User: The target is a Bet v I/Major latex protein domain-containing protein from Pentapetalae.

Target sequence: MGVVTYSQEFTCAVAPSRMFKALILDSHNIIPKIVPGGIKSVEFIEGDGGVGSIKQTNFGESAHIKYTKHKIDALDVENFYCKYTLIESDIKFDKIKFIVYEVKFASANDGCVCKMTSEYHVEEGAELKEDDIKQGKDRAMGLFKTVEEYLLANPVVCA

Starting binder: SKEELKKRLLAFFKEVVEEFREKNDGELSSDDVAEAADQAEDYAEENFGGLLSNSEIFRVMEEYLSENYPDDNALLLLFIKFFDGPFL

A model of the two together, with the target as the first chain:
Amino acid sequence: MGVVTYSQEFTCAVAPSRMFKALILDSHNIIPKIVPGGIKSVEFIEGDGGVGSIKQTNFGESAHIKYTKHKIDALDVENFYCKYTLIESDIKFDKIKFIVYEVKFASANDGCVCKMTSEYHVEEGAELKEDDIKQGKDRAMGLFKTVEEYLLANPVVCA
Amino acid sequence: SKEELKKRLLAFFKEVVEEFREKNDGELSSDDVAEAADQAEDYAEENFGGLLSNSEIFRVMEEYLSENYPDDNALLLLFIKFFDGPFL
Repeated sequence: MGVVTYSQEFTCAVAPSRMFKALILDSHNIIPKIVPGGIKSVEFIEGDGGVGSIKQTNFGESAHIKYTKHKIDALDVENFYCKYTLIESDIKFDKIKFIVYEVKFASANDGCVCKMTSEYHVEEGAELKEDDIKQGKDRAMGLFKTVEEYLLANPVVCA
Repeated sequence: SKEELKKRLLAFFKEVVEEFREKNDGELSSDDVAEAADQAEDYAEENFGGLLSNSEIFRVMEEYLSENYPDDNALLLLFIKFFDGPFL
């Protein structure tokens, strides 16, 4: 079994508690509002957002992938930490078994820093280079910045 | 019809993939998969004016690679290329 781990760092001018709420805790209410053309809905199809919950994201018609399902593996609200696993999508995953993400938010320069690790569990003999995930990293940064812009323009949201 | 457009897209994608393999002695690199997918999307936009959704375009490529290169890394790379980001 092949395991490849990559990391990404995000920074913004919004407090870590607000970014953590928007991206993790309250994403089902927030994300479809800020990207309604790209994200049709976000739903907890199992649980209420705690450990063991399954979150389904349904993408709009412009996306190549119709949905994803993530399982919440660990959640520490006080320390702005979440570990979650991509367990299902509408495409066939013969070469990918699952992807484990960890995110940690912390205060930085009157805003926050978010550190993410992505652990790709792939079939033996499969190769996954950092350049191969570049577009996914760019999309993650784009969403992070879109959330930042929304929260700056709407100070009471996730306060 | 959409079935006819999908056949035209398949023929185009197959040609691009085979050209890349020819240049690389039968191999299909991660850069080649990414480029072939970009060209297929451009072809569909230029020739079909958005009549095929991105999901439909993806399925044409996925089915071709799955059927013709099942032991290759290409499906993994195609998925990673279009994965919508780690937060979602």

Reply: All structures and binding outcomes here are computed predictions, not measurements.

User: Round one is F87G in the binder: keep or toss?

Reply: Toss; predicted binding worsens. The binder's loop residue F87 nestles among the target's F10, L23, M116, A140, L143 and F144. Glycine offers only a backbone hydrogen bond to target H70, probably poor compensation for vacating a hydrophobic pocket.

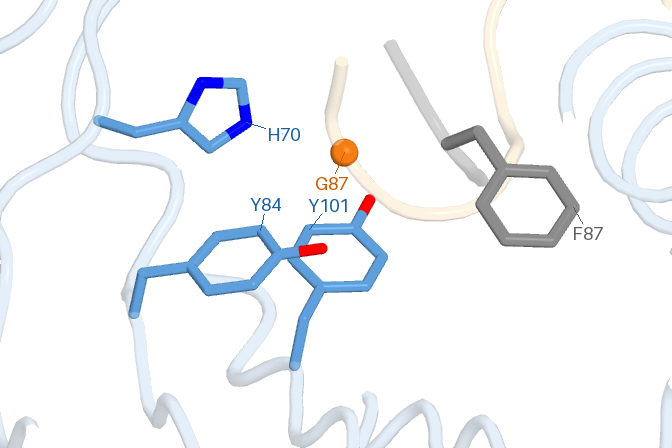
F87G near target H70, Y84 and Y101, with the old binder overlaid on the new pose (old side chain gray, new orange, target blue). Throughout, dashed lines are the polar contacts of just the one model drawn; the description keeps to bonds found in a majority of the models.

User: L76D with L77I: good idea or bad?

Reply: Good idea; predicted affinity rises, and this becomes the parent sequence. In helix 4, L76 rests against target I96 and V122, whereas D76 hydrogen-bonds to the backbone of target D94, K95 and I96. Those bonds may outweigh the nearby negative charge of D94. Position 77 touches target D132 either way, and neither edit can be credited alone.

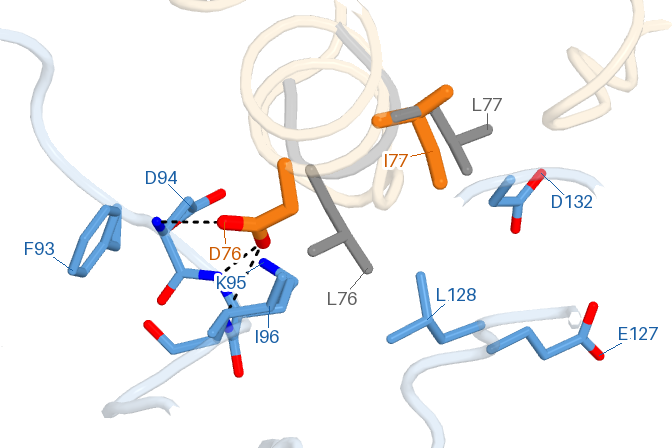
L76D and L77I with target D94, K95, I96 and D132.

User: Does D31N hold the target more firmly than the parent sequence does?

Reply: No, about as firmly in the prediction, so the parent sequence stays. D31, in helix 2, forms a salt bridge with target K129 but sits near the like-charged D132. Asparagine makes no lasting contact, so losing both attraction and repulsion may even out.

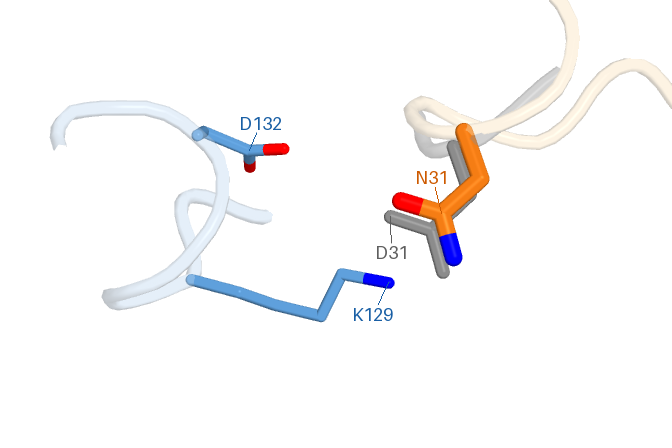
D31N with target K129 and D132.

User: Should F82I be considered a gain-of-binding variant?

Reply: No, it is predicted to lose binding and is dropped. Both side chains touch target H64 from helix 4, though binder L88 loses a backbone hydrogen bond to target H70. Perhaps a flat ring suits histidine better.

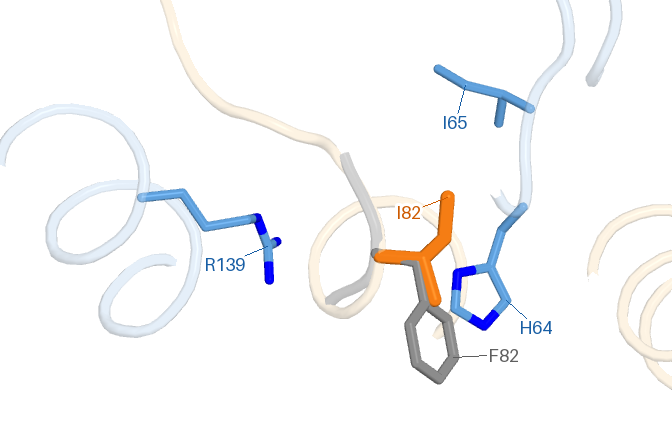
F82I with target H64, I65 and R139.

User: Is E41D with N54E deleterious to binding?

Reply: Yes, severely so in the model, and both are discarded. E41, in helix 2, hydrogen-bonds to target H64, which the shorter aspartate scarcely reaches. In helix 3, E54 bonds to H64 but gives up N54's bond to the backbone of target S62. Either loss could be responsible.

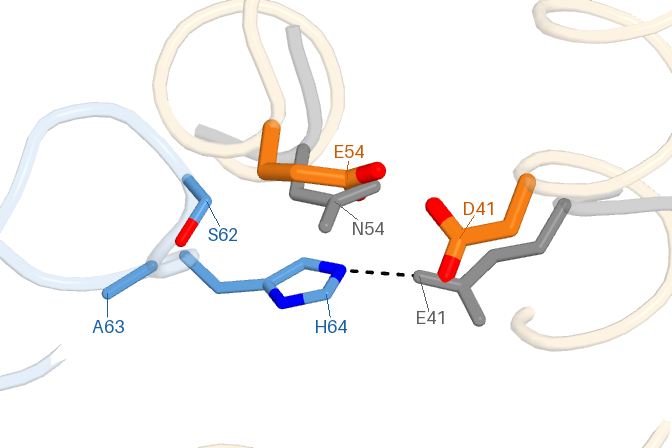
E41D and N54E with target S62, A63 and H64.

User: Does N73E with L88K give the target a stronger partner?

Reply: No, a far weaker predicted partner, so neither stays. In helix 4, E73 retains N73's bond to the backbone of target E127 and adds contact with K95. The binder's terminal L88 lies against target I39, T57, F59 and L143; lysine keeps that packing only with F59. A charge in this greasy patch is the likelier culprit, though it is not tested alone.

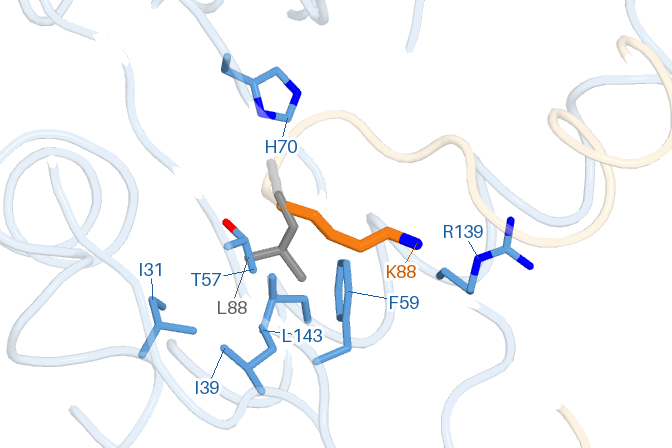
L88K with target I39, T57, F59 and L143.

User: F83L with P86E: keep or toss?

Reply: Keep; modelled binding improves, giving a new parent sequence. Both sit in the binder's final loop. L83 retains F83's contact with target L86 but loses I65, T68 and a backbone bond to R139. E86 trades proline's contacts with target M116 and A140 for a hydrogen bond to Y101 and a salt bridge to K137. These polar partners may help, but the edits share the credit.

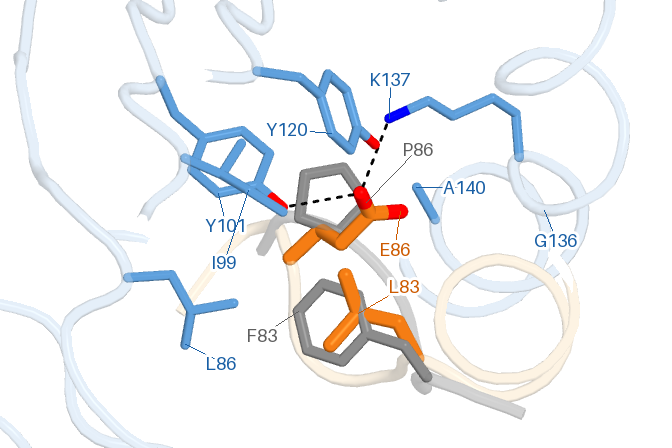
F83L and P86E with target L86, Y101, K137 and A140.

User: F82D with G85W: good idea or bad?

Reply: Bad idea; predicted binding drops sharply, and both go. The model cannot place this binder reliably, so its new contacts are unknown. Aspartate removes the ring beside target H64, and tryptophan may not fit where loop residue G85 skims target F59 and H70.

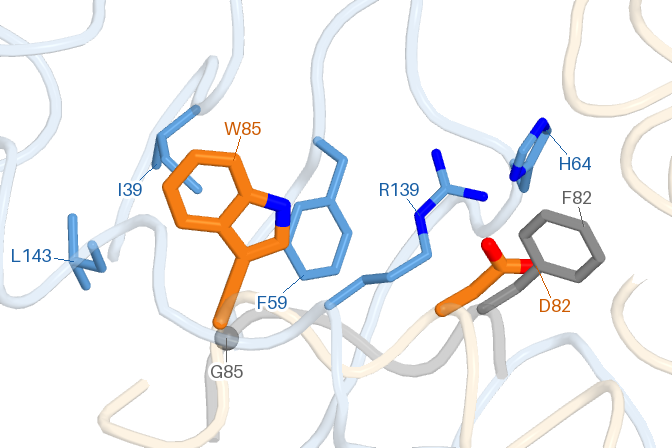
F82D and G85W with target F59, H64 and R139.

User: Does R59I with D72R grip the target more firmly?

Reply: No, less firmly by prediction, so both are rejected. Isoleucine forfeits the salt bridge from R59, in helix 3, to target D90. Loop residue D72 bonds through its backbone to target K95, while arginine only grazes D94 and K95. Either lost link could matter.

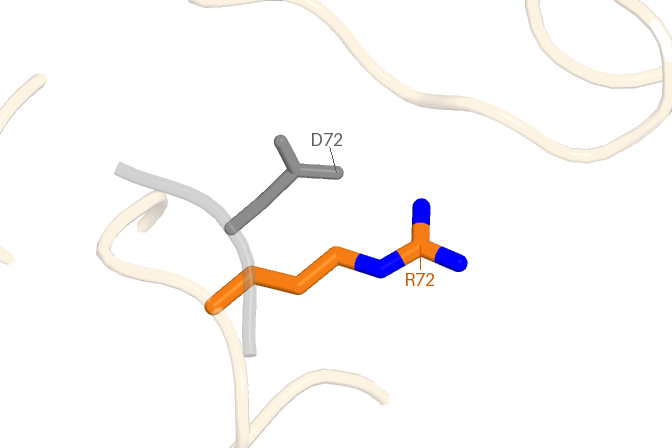
D72R, with no target residue close enough to draw.

User: Is N54T a gain-of-binding variant?

Reply: No, it loses binding in the model and is set aside. Threonine preserves the bond to target S62's backbone and the contact with H64, even adding a bond to A63's backbone. The contacts do not explain this loss.

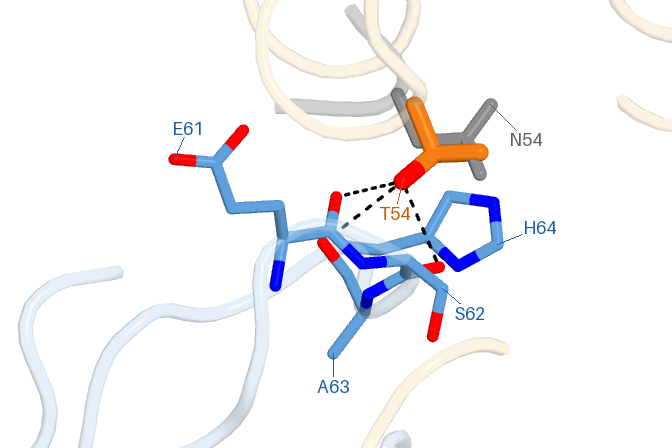
N54T with target S62, A63 and H64.

User: Is I80A with L83I deleterious?

Reply: Yes, the predicted damage is large, and neither is kept. I80, in helix 4, fits among target I96, Y120, L128 and I133, while L83 touches target L86. The variant has no trustworthy placement. Alanine plausibly leaves a cavity, but isoleucine's different branching could also hurt.

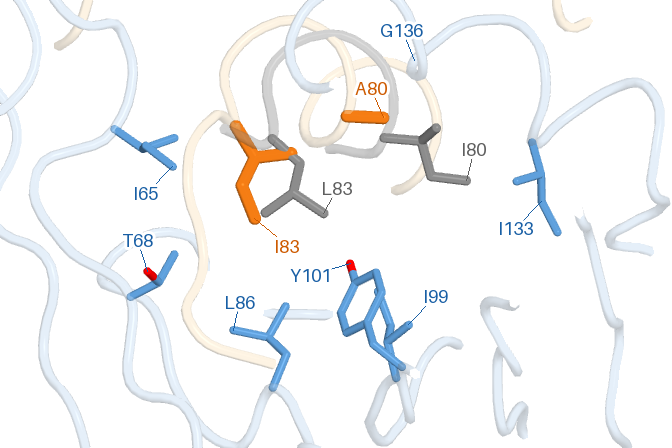
I80A and L83I overlaid on the earlier design's pose, with target L86, I99 and I133.

User: Does K81Q with F87M make a stronger partner?

Reply: No, a much weaker one is predicted, so the parent sequence stands. Position 81, in helix 4, keeps its backbone bond to target R139. Methionine at 87 still reaches target M116 and F144 but loses F10, L23, V103, C114 and A140. With round one, this suggests the pocket needs a bulky ring, although K81Q may contribute.

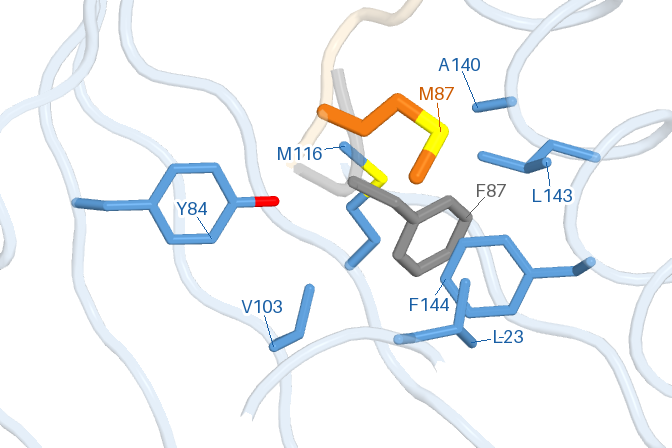
F87M with target L23, V103, M116, A140 and F144.

User: F82Y: keep or toss?

Reply: Either; predicted binding is essentially unchanged, and the parent sequence retains F82. Tyrosine still touches target H64, adding contact with I65 and a backbone bond to R139. Its tolerance, unlike isoleucine's, fits a preference for aromatic rings.

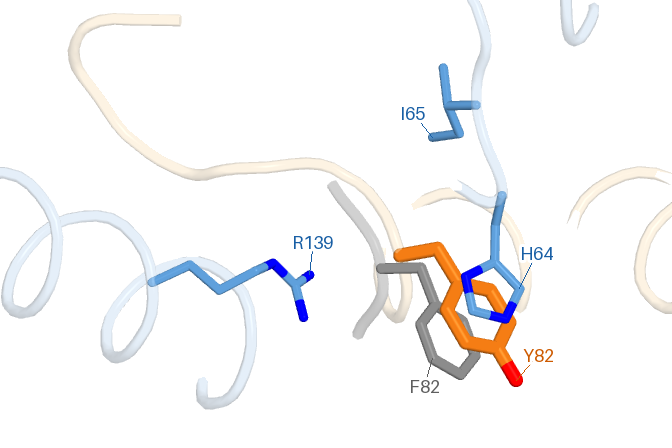
F82Y with target H64, I65 and R139.

User: F79A: good idea or bad?

Reply: Good idea; computed affinity rises, making this the parent sequence. F79, in helix 4, contacts target L86, I91 and F93, and alanine keeps only F93. Elsewhere, binder S30 and D31 gain a hydrogen bond and a salt bridge to target K129. The smaller residue may let the binder settle differently.

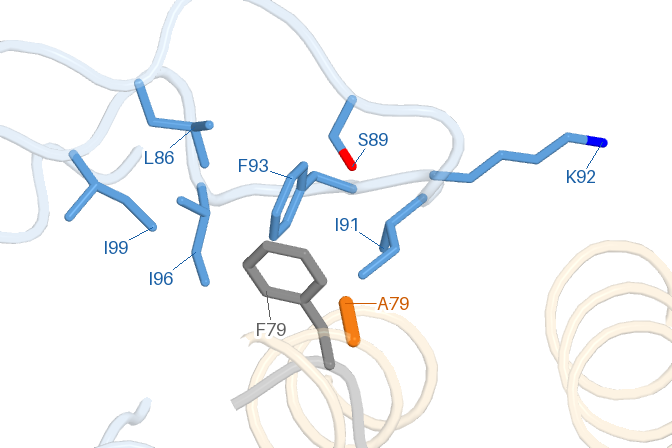
F79A with target L86, I91 and F93.

User: Does S30A with N54G hold the target more firmly?

Reply: No, less firmly in the model, so both are dropped. S30, in helix 2, hydrogen-bonds to target K129 and D132, whereas alanine just leans on Q135. G54 loses the bond to target S62 and only brushes that loop. The missing hydrogen bonds probably matter, but the blame cannot be divided.

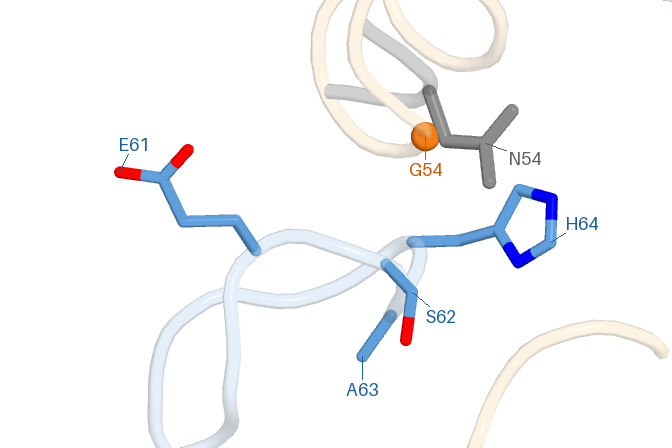
N54G with target E61, S62, A63 and H64.

User: Is N54G with F87S a gain-of-binding variant?

Reply: No, it suffers a large predicted loss and is discarded. G54 swaps its S62 and H64 contacts for a backbone bond with target E61. S87 abandons the hydrophobic pocket and hardly meets target Y84. N54G also appears in the previous round's milder loss, which points toward F87S without isolating it.

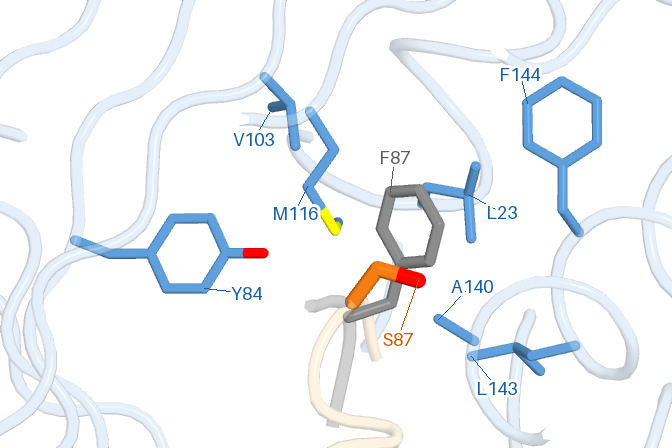
F87S with target L23, Y84, M116, L143 and F144.

User: Which design is best overall, and what does this target want?

Reply: The best carries L76D, L77I, F79A, F83L and P86E. It is predicted to bind far better than the start, with a confidently modelled interface.

Final binder: SKEELKKRLLAFFKEVVEEFREKNDGELSSDDVAEAADQAEDYAEENFGGLLSNSEIFRVMEEYLSENYPDDNALDILAIKFLDGEFL

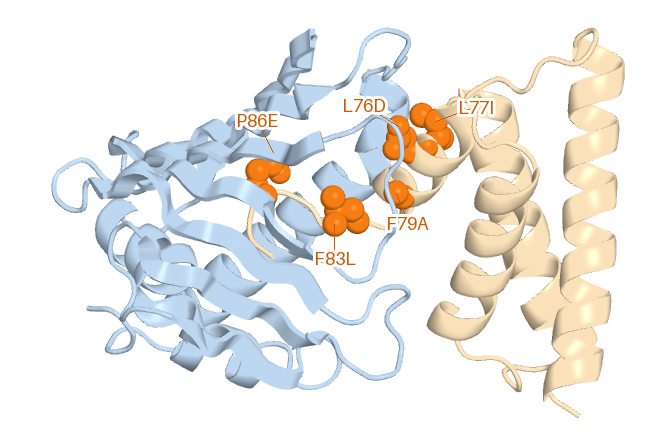
The final complex, with the target pale blue, the binder pale orange and changed side chains as orange spheres.

The predictions favor hydrophobic anchors on the binder: F87 in the pocket around target L23, M116 and F144, I80 against target I96 and Y120, and L88 beside target I39 and L143. They also favor an aromatic residue at 82 and alanine over phenylalanine at 79.

Around these, they favor polar partners: D76 for the target's 94–96 backbone, E41 for H64, N54 for S62, R59 for D90, and S30 for K129 and D132. E86, L83 and I77 are supported only as parts of paired edits, as is the evidence for I80, L88, E41, R59 and S30. The predictions argue against shrinking F87 or replacing N54 and, less certainly, against trimming I80, adding charge at 82 or 88, or crowding G85.